Client: My target is the large ribosomal subunit protein mL53 from Zoopagales: MTSIVRHLTQVTATIPSMHRGNKSCRVFLARIMTDEALRSNPTCKFQVNLVDDIQQASQLHVVFRDGLKMDLATASMKPEEILEAVGKHARKLQDKADAMG

My starting binder is a nanobody, numbered sequentially: QVQLVESGGGLVQPGGSLRLSCVDSRSISDYIMMNWYRQAPGKERELVAALFLKFLKVYADSVKGRFTISRDNAKNTVYLQMRDLKPEDTAVYYCNLLNPLGEEEPPWGQGTQVTVSS

Co-folded model of the target and the binder:
Amino acid sequence: MTSIVRHLTQVTATIPSMHRGNKSCRVFLARIMTDEALRSNPTCKFQVNLVDDIQQASQLHVVFRDGLKMDLATASMKPEEILEAVGKHARKLQDKADAMG
Amino acid sequence: QVQLVESGGGLVQPGGSLRLSCVDSRSISDYIMMNWYRQAPGKERELVAALFLKFLKVYADSVKGRFTISRDNAKNTVYLQMRDLKPEDTAVYYCNLLNPLGEEEPPWGQGTQVTVSS
């Protein structure tokens, strides 16, 4: 699988520290942050903010290298849904890169 | 089945230091996400530190600058170095693993007690 991280410049997750009901944001991060992916794009900035406010919704902010910004309310999303949303644009960027190459 | 053993707790004075250890009996690759939680009497278990893979370290605001999470790959051990301990750090500390290939969290262990007497 071609790494989604190759097409990102920033990934910022905000997660309630005591809220364990929805793990999708953490699972998404674990699936994309492989050694190969991080080596392919060492300039991508990853940030995780743990917040004590249990009313804070789990959120994911992603910036692609073409400048597209994506904000996802991940509390109601399955990990596969997050992967599909981010992956759809990443595949578009990969297809463009392949055509140039 | 995952077998996690927490150790290193004890009784210390305020300002003191402890290093907690979490040993996994399995040889797990760099895909393990390591977490330290704590639970004080009458409170909910809270995440205090996480090591995503082997490099992204995240801390709760209440412990930033005082706690450090680290990993010894050769010993398959995760550490929580605690410095400048305060009475509010008194709790049972638990480690927890999340395998990116599996979505199931392992069962909680018995934890290790940290007591900071005022």

Where is the site?

Consultant: It covers a helical stretch of the target from K23 to L38, with neighbouring strands and loops. All structures and outcomes here are computed and may not reflect real binding. Each step modifies the binder and is compared with the baseline, the best design so far.

Client: With A to F at position 50 and G to T at 102, does the binder retain less affinity?

Consultant: No, it is predicted to hold much more, and becomes the baseline. In CDR2, A50 has no steady contact, whereas F50 packs against target R26 and V48. CDR3 position 102 makes no lasting contact either way, so the ring is the likelier cause.

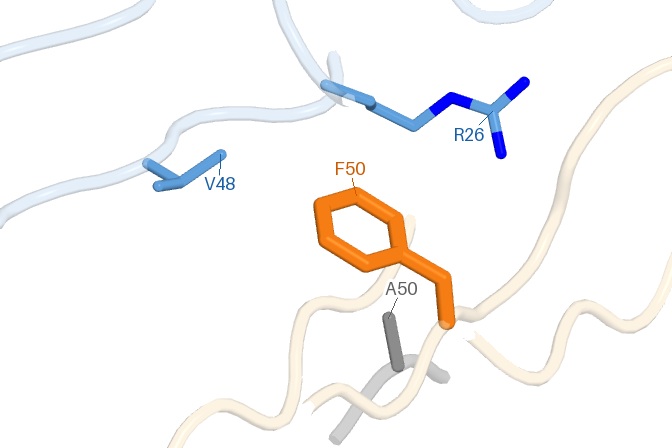
A to F at position 50, with the old side chain gray, the new one orange, and target R26 and V48 blue. The close-ups each come from a single predicted structure, whose polar contacts are dashed; only those that persist from model to model count as bonds in the text.

Client: Do N to G at position 35, Y to D at 59, L to P at 98 and E to Y at 105 make association less stable?

Consultant: Yes, far less in the prediction, which finds no reliable pose. In the baseline, CDR1's N35 hydrogen-bonds to target R26 and CDR3's L98 rests on target K23, while the other two only graze the target. No single change can be blamed.

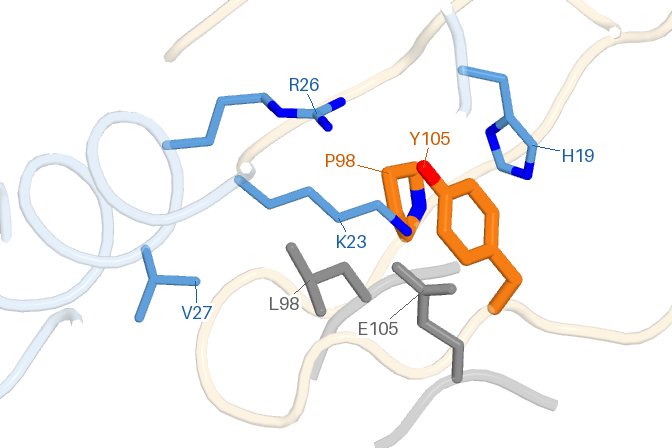
E to Y at position 105 and L to P at 98, with target H19, K23, R26 and V27.

Client: Is F to M at position 50 an improvement?

Consultant: No, a predicted regression. Methionine still reaches target R26 and trades V48 for L50, but binder N35, E46 and D61 lose hydrogen bonds. A flexible chain may brace this area less well than a ring.

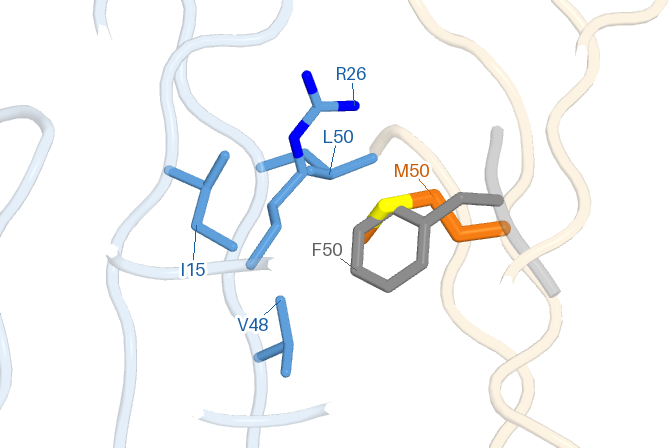
F to M at position 50, with target I15, R26, V48 and L50.

Client: With F to A at position 50 and P to I at 100, can the binder out-bind the baseline?

Consultant: No, it is predicted to fall far short. The pose shifts, and A50 merely brushes target L50. CDR3's I100 keeps proline's contact with target A30 but loses its backbone hydrogen bond to R31. Either change could contribute.

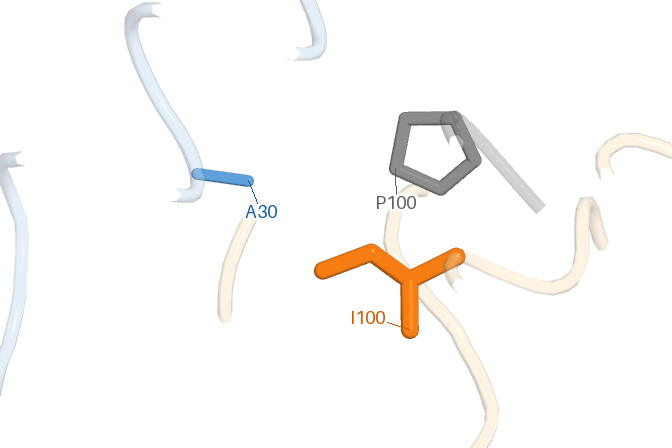
P to I at position 100 near target A30, with the old binder laid onto the new pose.

Client: Does E to A at position 103 disrupt association?

Consultant: No, it is predicted to promote it, giving a new baseline. This CDR3 glutamate forms a salt bridge with target R31 but lies near the similarly charged E80. Alanine keeps the backbone bond to target K23 and the packing on V27, while binder L98 and L101 gain contacts. Relief from repulsion may outweigh the lost bridge.

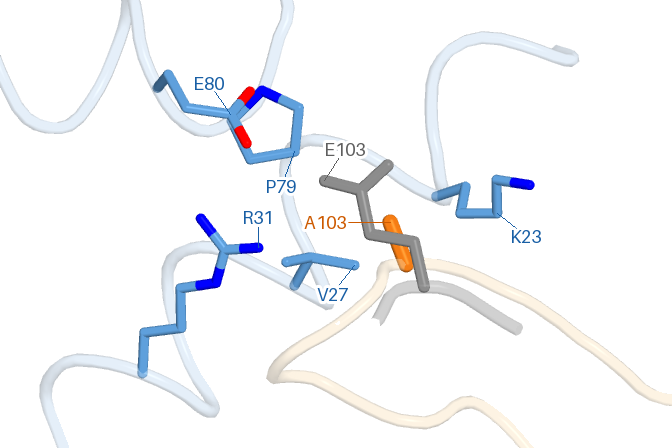
E to A at position 103, with target K23, V27, R31, P79 and E80.

Client: Does P to V at position 100 leave less affinity?

Consultant: No, predicted affinity is about the same, so proline stays. Both residues lie against target A30 and bond to R31 through the backbone, suggesting the ring is dispensable.

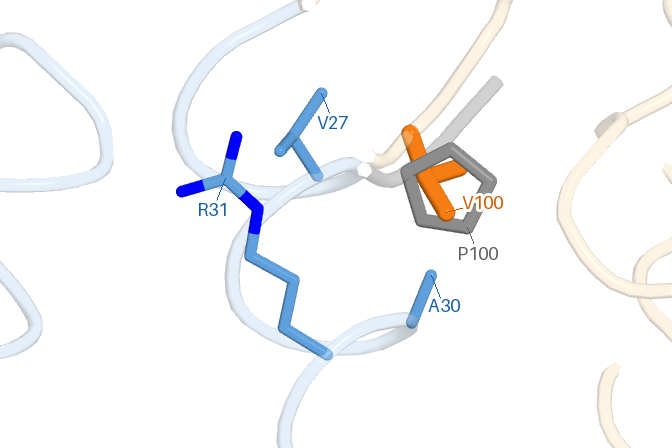
P to V at position 100, with target V27, A30 and R31.

Client: Do M to E at position 33, N to Y at 35, F to W at 50 and V to W at 58 destabilize association?

Consultant: Yes, the modelled association is less stable. Binder E33 adds a salt bridge to target R26, and both tryptophans cover target V48 and L50. However, the pose shifts, and binder positions 35 and 37 lose their hydrogen bonds to R26. The combined bulk may displace the binder.

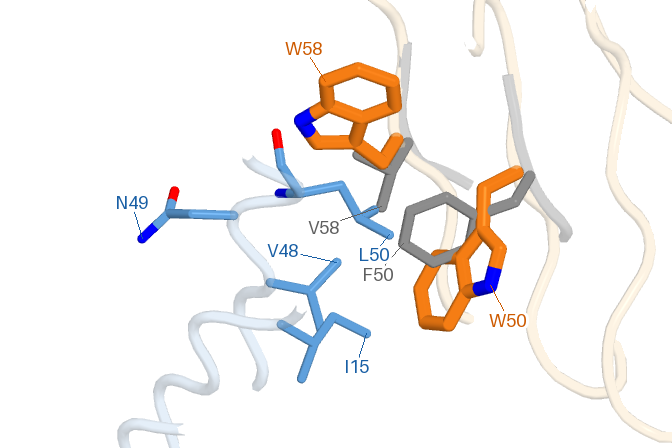
F to W at position 50 and V to W at 58 near target I15, V48, N49 and L50, with the old binder laid onto the new pose.

Client: Do L to P at position 56 and L to I at 98 improve binding?

Consultant: No, they bring a large predicted regression. CDR2's position 56 loses its hydrophobic contact with target M33. L98 packs against target K23, R26 and V27, whereas I98 only skims K23. Either loss could matter.

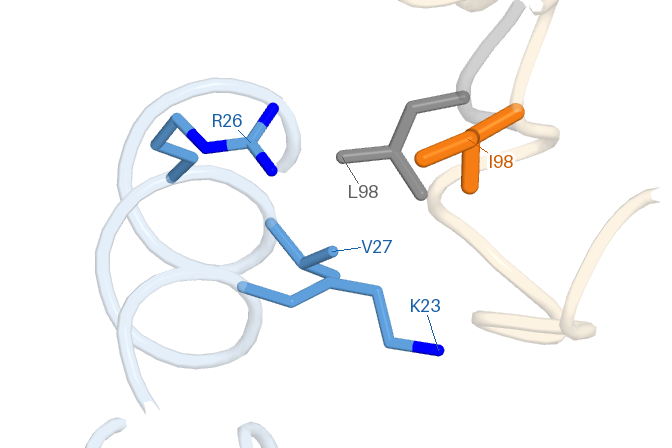
L to I at position 98, with target K23, R26 and V27.

Client: Can V to L at position 58, Y to W at 59, L to M at 98 and L to T at 101 together beat the baseline?

Consultant: No, the prediction falls far short, with no dependable pose. That puts at risk V58's packing on target V48 and L50, L98's on the helix, and L101's backbone bond to target R31, but the contacts reveal no culprit.

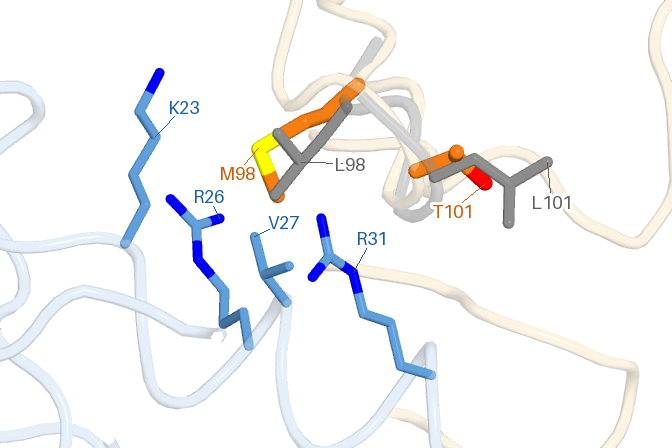
L to M at position 98 and L to T at 101, with target K23, R26, V27 and R31.

Client: Do M to I at position 33, F to I at 52, L to I at 98 and L to D at 101 disrupt association?

Consultant: No, predicted association improves, and this becomes the baseline. Position 33 extends its reach from target R26 to V27 and A30, and position 52 from A30 to L29. I98 keeps only target K23, D101 retains the backbone bond to R31, and binder K54 gains a salt bridge with target D35. The branched side chains at 33 and 52 may fit the helix better, though no change is isolated.

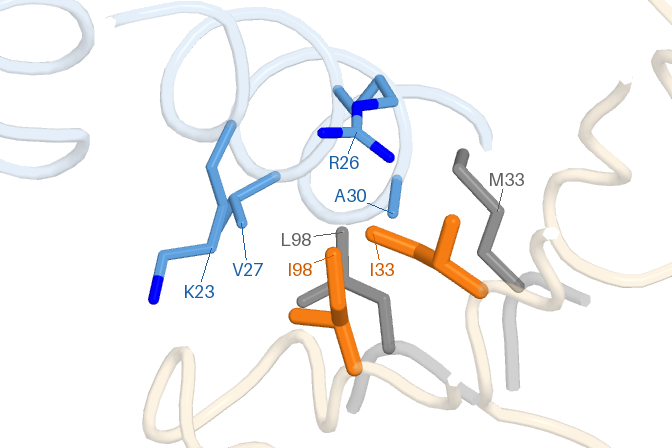
L to I at position 98 and M to I at 33, with target K23, R26, V27 and A30.

Client: With I to P at position 98 and A to I at 103, is less affinity retained?

Consultant: Yes, much less is predicted. P98 loses contact with target K23, and I103 packs on K23 instead of bonding to it through the backbone. Binder P100 also leaves target A30, suggesting CDR3 sits less well.

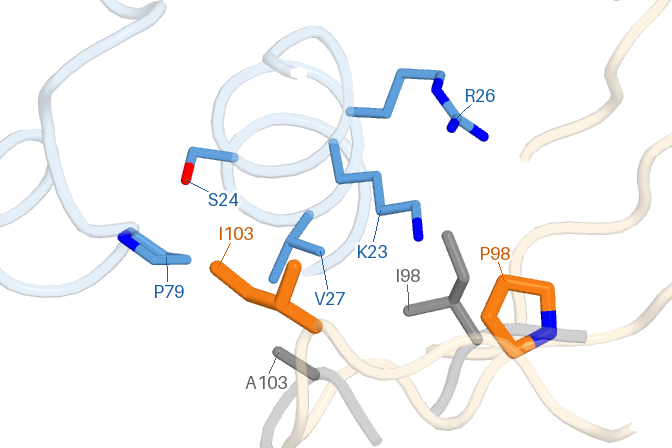
A to I at position 103 and I to P at 98, with target K23, S24, R26, V27 and P79.

Client: On this baseline, does P to V at position 100 make association less stable?

Consultant: No, computed stability is about the same, and proline stays. Valine preserves proline's contacts and adds packing on target R31, without evident benefit.

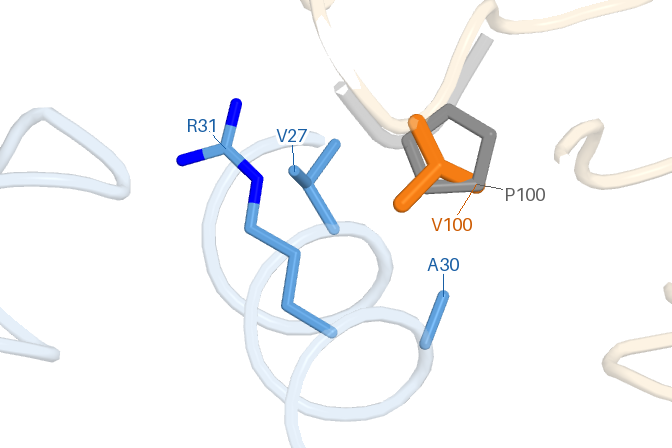
P to V at position 100, with target V27, A30 and R31.

Client: Is F to Y at position 50 an improvement?

Consultant: No, a large predicted regression. Tyrosine still meets target I15, R26 and V48 but loses L50. Its hydroxyl may be costly to bury in this largely hydrophobic patch.

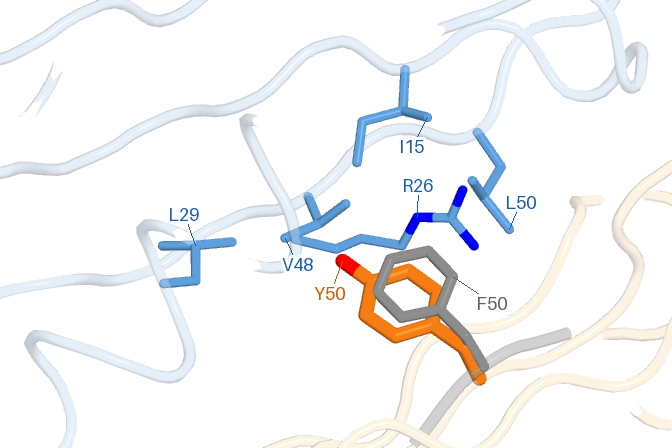
F to Y at position 50, with target I15, R26, L29, V48 and L50.

Client: Can Y to R at position 31, L to P at 56, I to L at 98 and P to I at 100 together out-bind the baseline?

Consultant: No, they are predicted to fall short. L98 adds target V27 and I100 preserves proline's contacts, but P56 loses target M33, and CDR1's position 31 loses its faint touch on the helix.

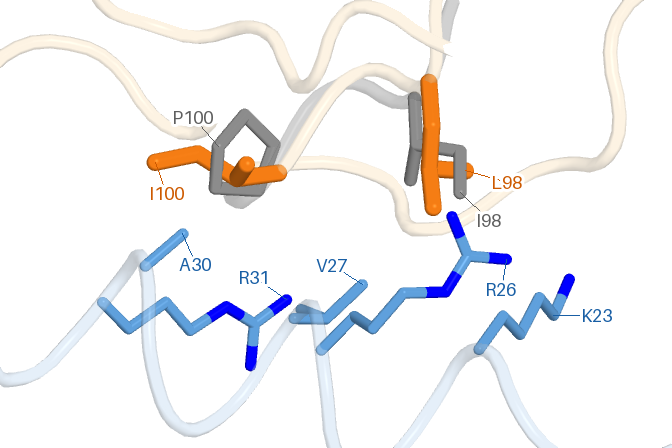
P to I at position 100 and I to L at 98, with target K23, R26, V27, A30 and R31.

Client: Do just Y to R at position 31 and L to P at 56 disrupt association?

Consultant: Yes, this pair alone weakens predicted association. Position 31 only grazes target A30 and R31 with either residue, while P56 again loses target M33. That makes proline the likelier cause, although arginine near target R31 could also be unfavorable.

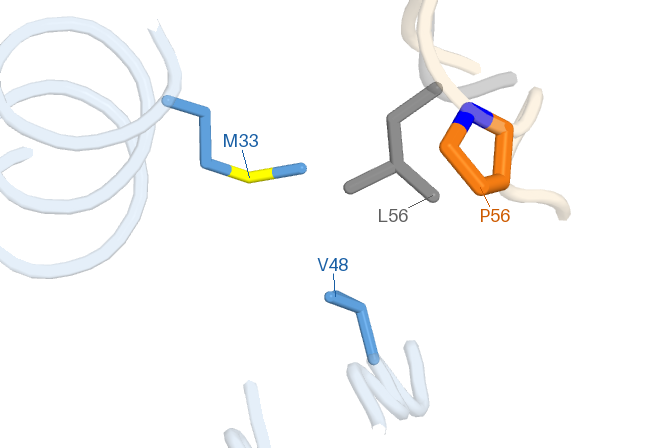
L to P at position 56, with target M33 and V48.

Client: Does F to A at position 50 alone leave less affinity?

Consultant: Yes, far less is predicted. Packing against target I15, R26, V48 and L50 shrinks to a slight touch on R26, supporting the ring's role as an anchor.

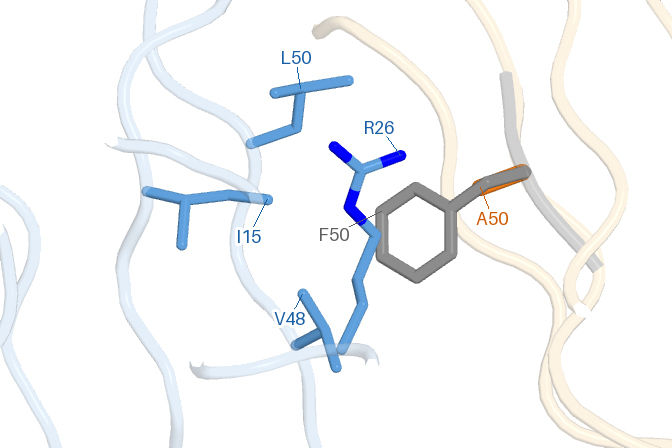
F to A at position 50, with target I15, R26, V48 and L50.

Client: Which design is best overall?

Consultant: The baseline from step ten, predicted to bind far better than the start: QVQLVESGGGLVQPGGSLRLSCVDSRSISDYIIMNWYRQAPGKERELVAFLILKFLKVYADSVKGRFTISRDNAKNTVYLQMRDLKPEDTAVYYCNLINPDTAEEPPWGQGTQVTVSS

It carries I33, F50, I52, I98, D101, T102 and A103.

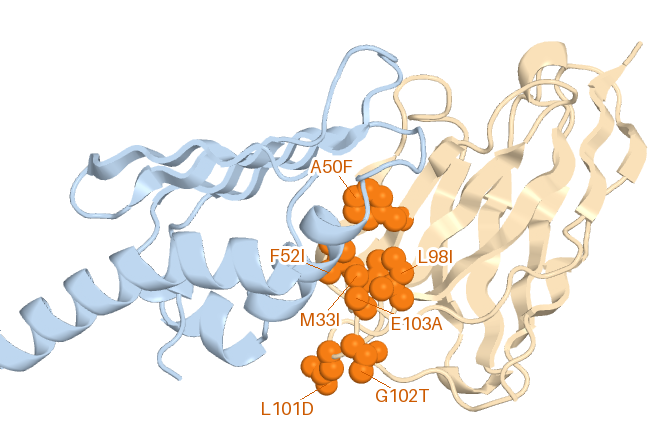
The final complex, with the target pale blue, the binder pale orange, and side chains that differ from the start as orange spheres.

Client: What does this target want from a binder?

Consultant: The predictions chiefly favor phenylalanine at binder position 50, against target I15, R26, V48 and L50; alanine, methionine and tyrosine all do worse. Around it, the best design places hydrophobic I33, I52, F55 and L56 along the helix and V58 on the strand. Binder N35 and Y37 hydrogen-bond to target R26, while K54 and E105 pair with target D35 and K23, though these roles are not isolated.

In CDR3, the predictions favor alanine over glutamate at 103, accept proline or valine at 100, and retain backbone bonds to target K23 and R31. They caution against proline at 56 or 98 and several bulky aromatics at once, with that evidence coming only from combined changes.